Nanobody substitutions against 5-carboxymethyl-2-hydroxymuconate isomerase

Target, 5-carboxymethyl-2-hydroxymuconate isomerase from Vibrionaceae: MPNLVMEYSDALEGRLNIHSVLQDMHQIMIDSELFECNSIRSRTLRTHLWLIGESEDQHNFIHVSIELLEGRNNEQKKALSESIFQLLVDQASWVGSLSVNVREMDKECFHKQCNL

Starting nanobody, numbered sequentially along the chain: QVQLVESGGGLVQPGGSLRLSCAASGFTSITFAMGWFRQDPGKEREFVAALNLRSGNTAYADSVKGRFTISRDNAKNTLYLQMNNPKPEDTAVYYCARTRFYGISSKEEDYLYWGQGTQVTVSS

Modelled complex:
Amino acid sequence: MPNLVMEYSDALEGRLNIHSVLQDMHQIMIDSELFECNSIRSRTLRTHLWLIGESEDQHNFIHVSIELLEGRNNEQKKALSESIFQLLVDQASWVGSLSVNVREMDKECFHKQCNL
Amino acid sequence: QVQLVESGGGLVQPGGSLRLSCAASGFTSITFAMGWFRQDPGKEREFVAALNLRSGNTAYADSVKGRFTISRDNAKNTLYLQMNNPKPEDTAVYYCARTRFYGISSKEEDYLYWGQGTQVTVSS
Repeated sequence: MPNLVMEYSDALEGRLNIHSVLQDMHQIMIDSELFECNSIRSRTLRTHLWLIGESEDQHNFIHVSIELLEGRNNEQKKALSESIFQLLVDQASWVGSLSVNVREMDKECFHKQCNL
Repeated sequence: QVQLVESGGGLVQPGGSLRLSCAASGFTSITFAMGWFRQDPGKEREFVAALNLRSGNTAYADSVKGRFTISRDNAKNTLYLQMNNPKPEDTAVYYCARTRFYGISSKEEDYLYWGQGTQVTVSS
């Protein structure tokens, strides 16, 4: 059920291997052992127009959002977000804005179909 | 399932050298860290060194900086600890371990998988 979305400023293309970063984050989700492997979904969203802070300096960003079903405790969610953030720092420390967030989904409001 | 098997322990004289090995199996990725800890009887495990397999970043305890080097052989899935200029206080059981998560850590509780340990004795 977990969904990972990597939003990034498209000026990073050609300077950062976006696909490789996504693959590493997906593997971190698998290695956390918090989820069934076939349930993990990871994708990117490239952003063409963006503003950061006062906008006088042209900065890039990466923002990772992780949605997961309720049932994990705060320590598990914190460890996951710290792992993803450390990967971003290791791969992209020169990017001006790096952030990671974890949010819970309500089980009663979540639906899926899986034919994998 | 991850398995870690240490080897290379033994007796070494002060000022000599010894290389510990940790054969690792049961994992298909490198998005984690591996490390070495050591323990005297009746004491808690002490951090020695760690290596992030993906980034290549390393960390060392202050007591071993400049003397010990952590490294790995990707082809053989083997982690090493090169112990140069060992001292009597380096005498301990040395354990290989792998983190639960991506980042390097000096905290014992952040390591999920552990080897059986190998004894290192530095004679006087």

Every structure and binding outcome here was predicted, and nothing was measured.

Step 1. Versus the starting design, the R54N+Y102L variant was predicted to be the weaker binder. In CDR2, R54 had formed a salt bridge with target D24 and a hydrogen bond to target S20. In CDR3, Y102 had rested against the target's helical residues I28, S83, Q86, L87 and D90, hydrogen bonding to D90. The variant could not be placed reliably on the target. It gave up a positive charge and an aromatic ring together, so either could have been responsible.

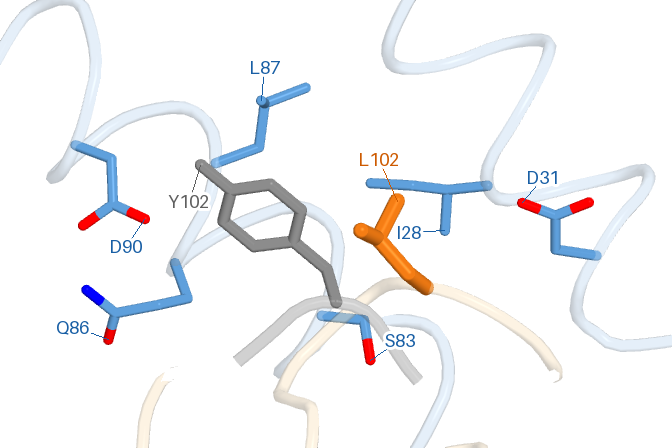
Y102L, with the old side chain in gray, the new one in orange and target residues, including I28, L87 and D90, in blue. These views use one predicted model apiece and draw its polar contacts as dashes; a bond that most other predictions lack is treated as absent in the text.

Step 2. Incorporating S29T+L112F reduced predicted affinity. S29 in CDR1 had lain against target Q27 and hydrogen bonded to target D31, while L112 in CDR3 only grazed target E33. Threonine keeps the hydroxyl but adds a methyl near the backbone, and phenylalanine adds a rigid ring. No dependable binding geometry emerged to show whether either was too bulky.

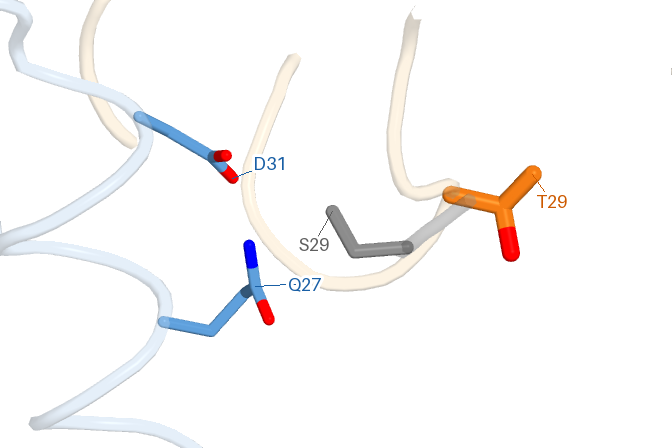
S29T beside target Q27 and D31.

Step 3. When S55K was introduced, the modelled complex was weaker. S55 in CDR2 had sat against target D90, so lysine might have seemed a natural partner for that acid. The binder's position became uncertain, however. Perhaps the site suited a short side chain better, since an opposite charge helps only if it can be positioned well.

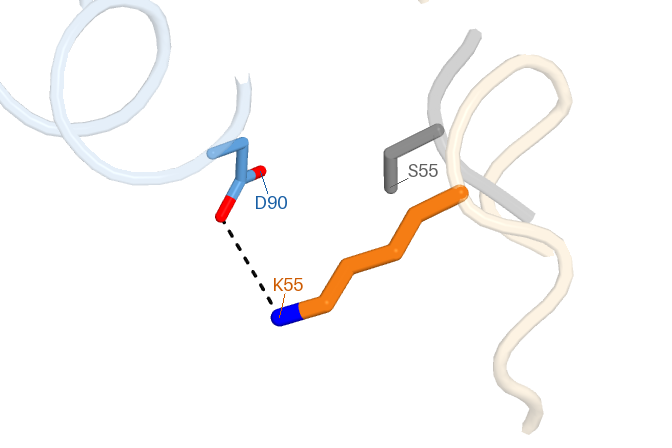
S55K with target D90.

Step 4. The F32Y+R98T+Y113D variant was probably a weaker binder than the incumbent, still the starting design. F32 in CDR1 and R98 in CDR3 had both brushed target D31, and Y113 in CDR3 had hydrogen bonded to target E33. The variant had no well-defined pose. Removing a positive charge and adding a negative one near these acids was plausibly unfavorable, though no substitution was isolated.

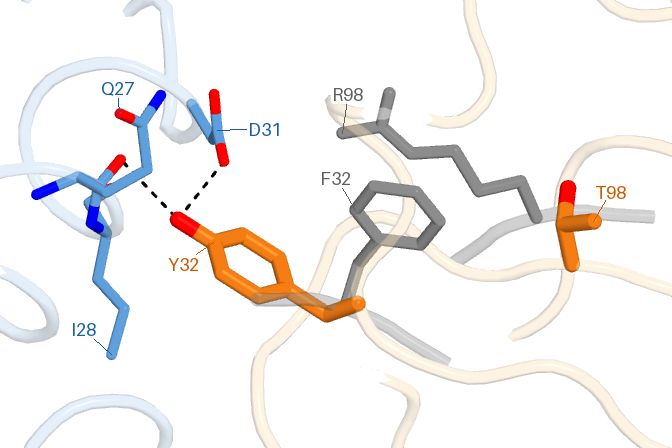
F32Y and R98T near target Q27, I28 and D31.

Step 5. Incorporating Y102F lowered the expected affinity and left the binding geometry unresolved. This substitution removed only the hydroxyl, keeping the ring that had covered target I28 and L87. That pointed to the tyrosine's hydrogen bond with target D90 as a useful anchor beside the hydrophobic contact.

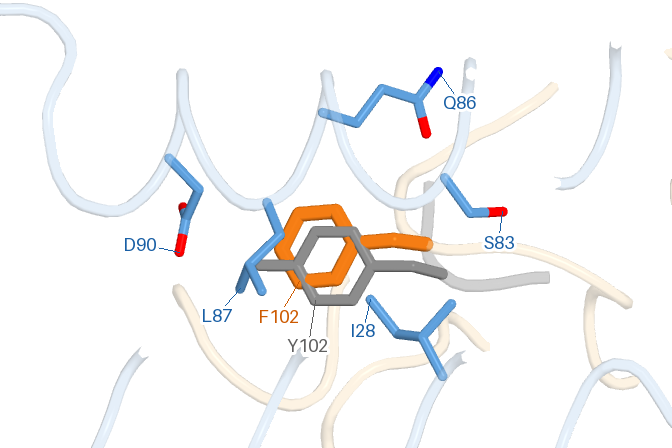
Y102F among target I28, S83, Q86, L87 and D90.

Step 6. With T31N+Y113N introduced, the predicted complex was weaker. T31 in CDR1 had contacted target D24 and hydrogen bonded to target D31, and Y113 had bonded to target E33. Asparagine can also donate hydrogen bonds, but its shape and reach differ from both. Without a trustworthy pose, the cause remained open.

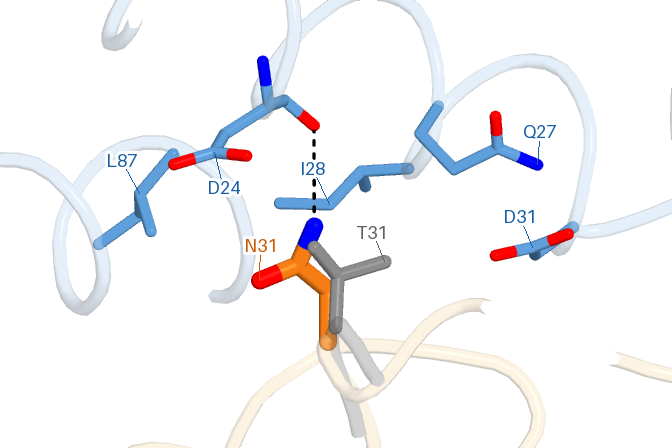
T31N near target D24, Q27, I28 and D31.

Step 7. Versus the incumbent, the G103Y+Y113H variant was probably the stronger binder, and it was carried forward. G103 in CDR3 had scarcely reached target Q86, whereas the tyrosine lay against target E82 and S83 on the same helix. H113 made no lasting contact, but neighboring L112 settled against target E33. R54 lost its hydrogen bond to target S20. The added aromatic surface seemed the likeliest benefit, although the substitutions were not tested separately.

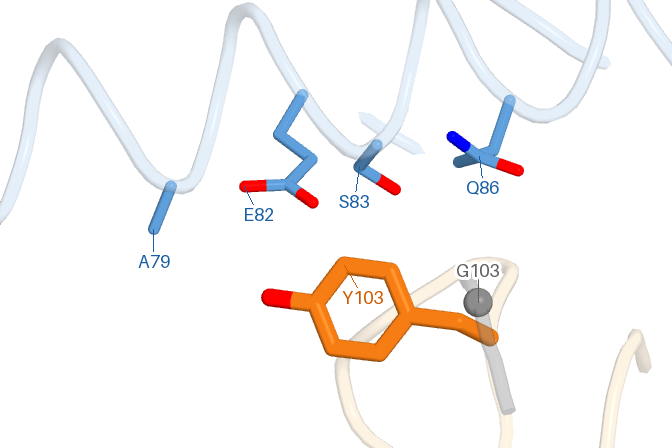
G103Y beside target A79, E82, S83 and Q86.

Step 8. Incorporating I30L+R98W+R100L sharply reduced predicted affinity. In the incumbent, I30 in CDR1 touched target Q27. In CDR3, R98 formed a salt bridge with target D31, and R100 hydrogen bonded to the backbone of target S32. The variant found no convincing pose. Hydrophobic side chains could not reproduce either arginine's polar interactions, a reasonable explanation, though I30L may have contributed.

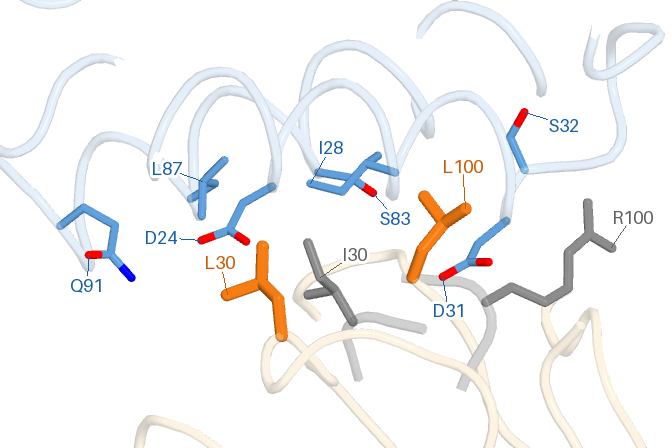
R100L and I30L near target I28, D31 and S32.

Step 9. When F32W was introduced, the computed complex was weaker. The binder's F32 had been nestled against target D24, Q27 and I28. Tryptophan retained those neighbors, reached target D31 and hydrogen bonded to it. The contacts did not explain the decline, a reminder that an extra hydrogen bond need not improve a design.

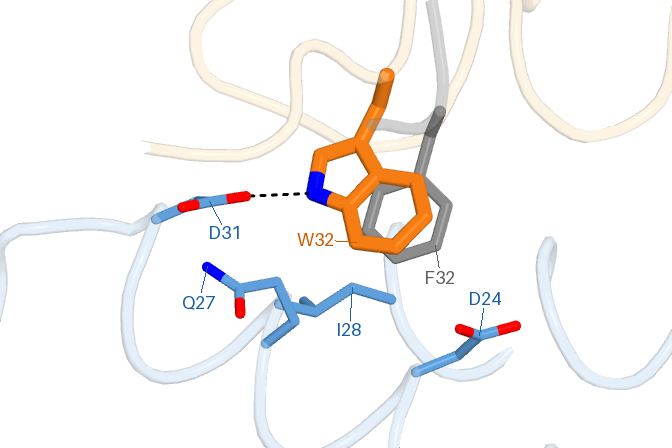
F32W against target D24, Q27, I28 and D31.

Step 10. The F32R variant was predicted to be a much weaker binder than the incumbent. Arginine offered a positive charge near target D24 and D31, but removed the ring that had lain against target I28, and the pose became unreliable. Taken with the tryptophan result, this suggested a preference for a nonpolar ring of about phenylalanine's size.

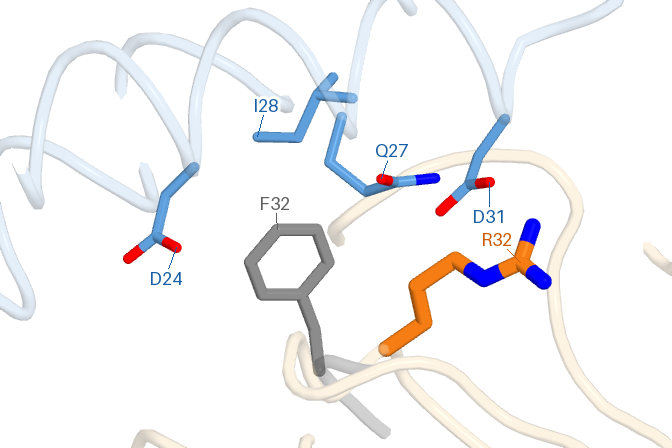
F32R near target D24, Q27, I28 and D31.

Step 11. Incorporating R54S cut predicted affinity steeply. R54 had been paired with target D24 in a salt bridge, and serine has neither the charge nor the reach to replace it. The binder no longer settled into a credible position. This single substitution supported the value of a long, basic side chain here, consistent with the asparagine variant in step 1.

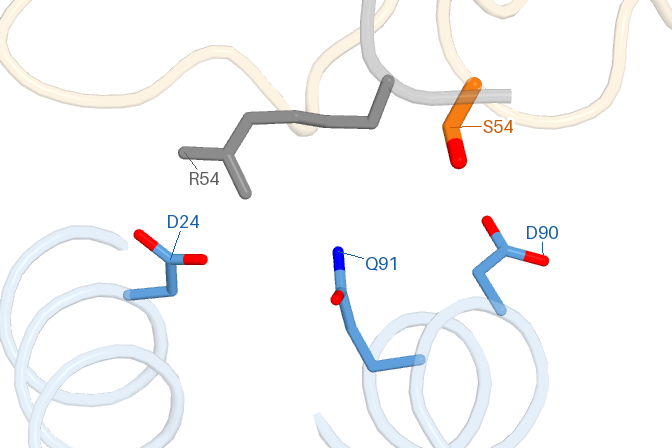
R54S with target D24, D90 and Q91.

Step 12. When R54K+I104P+H113R was introduced, the modelled complex was tighter, and this variant became the incumbent. K54 preserved the salt bridge to target D24 and also lay against that residue. R113 formed a salt bridge with target E33, where histidine had made no stable contact. Position 104 in CDR3 had no persistent contact as either isoleucine or proline, so any effect was presumably on loop shape. Elsewhere, binder N57 gained a hydrogen bond to target D90, R98 paired with target E33, and R100 met target L34. Better charge matching probably helped, but the credit belonged to the combination.

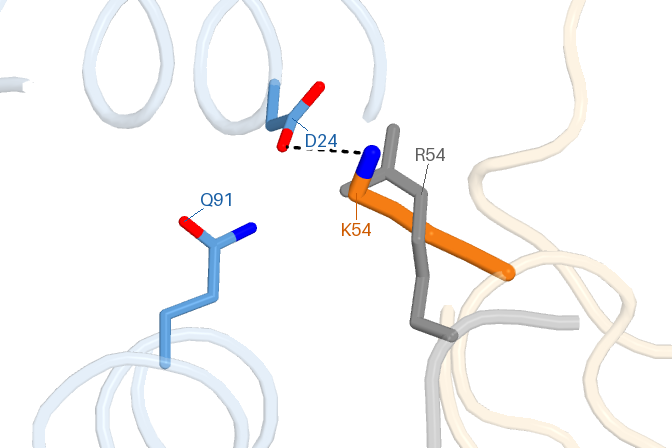
R54K with target D24 and Q91.

Step 13. Versus the incumbent, the F101W variant was probably the stronger binder, so it was kept. F101 in CDR3 had occupied a largely hydrophobic patch formed by target S32, L34, A79 and L80. Tryptophan held those contacts and extended to target Q76. The larger ring apparently covered the patch more fully, enough to outweigh the loss of the salt bridge between binder R98 and target E33.

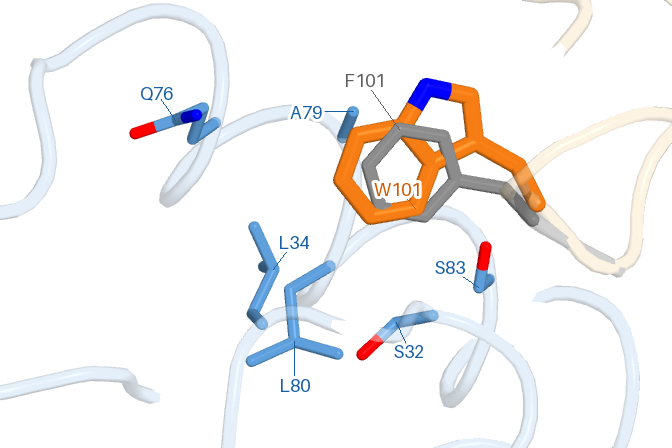
F101W among target S32, L34, Q76, A79 and L80.

Step 14. Incorporating L112F+R113K reduced the expected affinity by a large margin. F112 touched target E33 as leucine had, and reached target D31 too. K113 kept the charge but lost the salt bridge to target E33. CDR1 contacts also changed: S29 and T31 lost their hydrogen bonds to target D31, and T31 left target D24, while F32 gained contact with target D24, Q27 and I28. The lost polar bonds may have outweighed the new packing, with either substitution a possible cause.

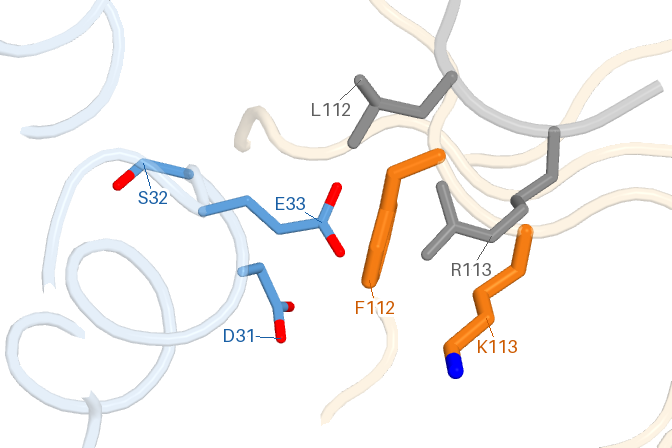
L112F and R113K near target D31, S32 and E33.

Step 15. With S29Y+T31H introduced, the predicted complex was weaker. Both original CDR1 side chains had hydrogen bonded to target D31. Y29 made no consistent contact, and H31 merely rested on target Q27. Binder F32 shifted from target D31 toward D24, Q27 and I28, while S55 and N57 lost their hydrogen bonds to target D90. The two rings seemed to disturb polar contacts in both CDR1 and CDR2.

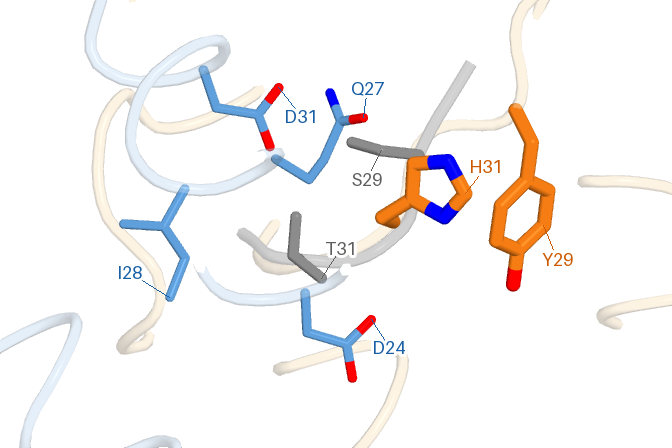
T31H and S29Y near target D24, Q27, I28 and D31.

Step 16. The S29T+Y102F variant was probably a weaker binder than the incumbent. T29 still touched target Q27 but lacked serine's hydrogen bond to target D31. F102 retained tyrosine's packing and the backbone-mediated hydrogen bond with target S83, but not the bond to target D90, which S55 and N57 also lost. Binder R98 regained its salt bridge to target E33 and W101 reached target S83, evidently without compensating. As in step 5, the tyrosine hydroxyl appeared to matter.

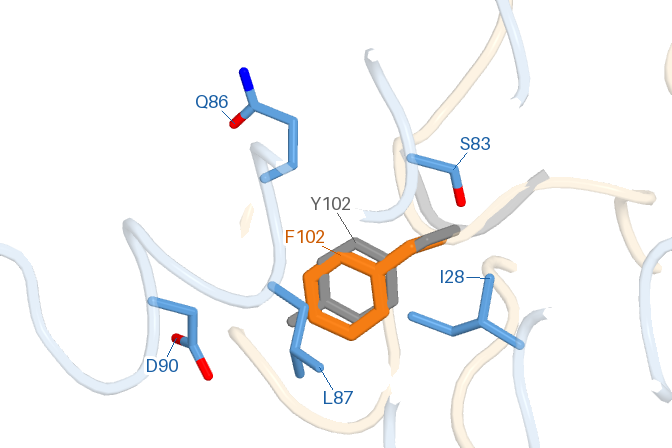
Y102F beside target I28, S83, Q86, L87 and D90.

Step 17. Incorporating T31Y left predicted affinity about the same, and the incumbent stayed. Threonine had touched target D24 and hydrogen bonded to target D31. Tyrosine spread over target D24, Q27 and I28, bonded to D24, and made a backbone-mediated bond with D31. Meanwhile, K54 lost its contact and salt bridge with target D24, and S55 lost its bond to target D90. The gains and losses seemed to cancel, as though Y31 had taken over the lysine's partner.

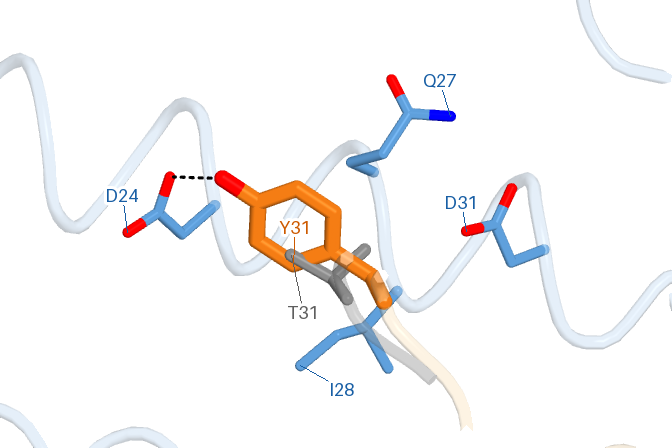
T31Y against target D24, Q27, I28 and D31.

Step 18. When A33T+K54R+Y103F was introduced, the modelled complex was essentially no different, so the incumbent was retained. Binder position 33 in CDR1 had no steady contact before or after. R54 kept the salt bridge to target D24, and F103 stayed against target A79 and E82 while leaving S83. Binder F32 gained contact with target D24, Q27 and I28, but S29 lost target Q27 and D31, and T31 lost target D24. The conservative substitutions at 54 and 103 appeared tolerable, at least in this combination.

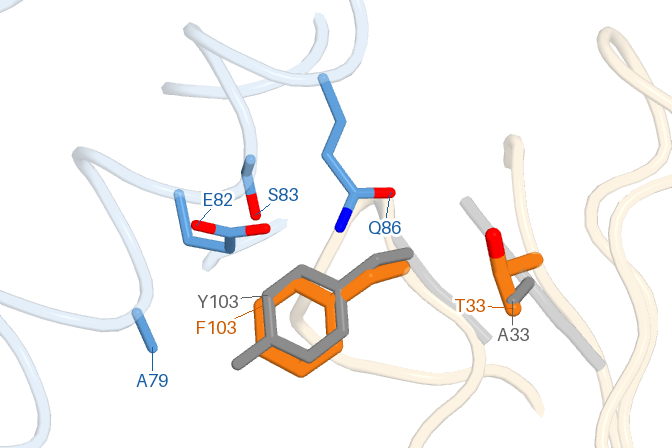
Y103F and A33T, with target A79, E82, S83 and Q86.

The best design came from step 13 and carried R54K+F101W+G103Y+I104P+Y113R relative to the start. It was predicted to bind far better than the starting nanobody, with moderate confidence in its modelled interface.

Final sequence: QVQLVESGGGLVQPGGSLRLSCAASGFTSITFAMGWFRQDPGKEREFVAALNLKSGNTAYADSVKGRFTISRDNAKNTLYLQMNNPKPEDTAVYYCARTRWYYPSSKEEDYLRWGQGTQVTVSS

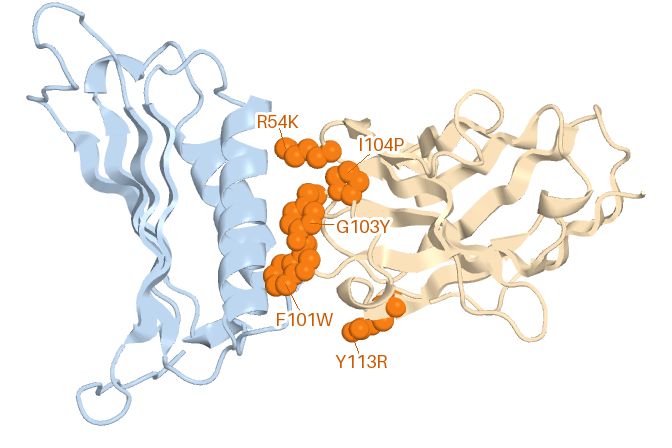
The whole final complex, with the target in pale blue, the binder in pale orange and the side chains that differ from the start as orange spheres.

Against this target, the predictions favored a run of CDR3 aromatics: W101 on the patch around target L34, A79 and L80, Y102 across target I28 and L87 with its hydroxyl reaching D90, and a ring at 103 along target A79 and E82. Around these, they favored basic side chains matched to specific acids: lysine or arginine at 54 for target D24, R98 for target D31 and R113 for target E33, with R100 bonding to the backbone of target S32. The support for 98, 100, 103 and 113 came from combined substitutions and was less direct. Small polar residues completed the modelled interface, with binder S29 and T31 bonding to target D31, and S55 and N57 to target D90, although tyrosine was an even trade at 31.

The predictions argued against removing the hydroxyl at 102 or the charge at 54, and against replacing binder F32 with tryptophan or arginine. Variants that replaced S29 or introduced L112F also fared worse, though always alongside other substitutions. Adding positive charge simply because an acid was nearby was not favored either, as S55K and F32R showed.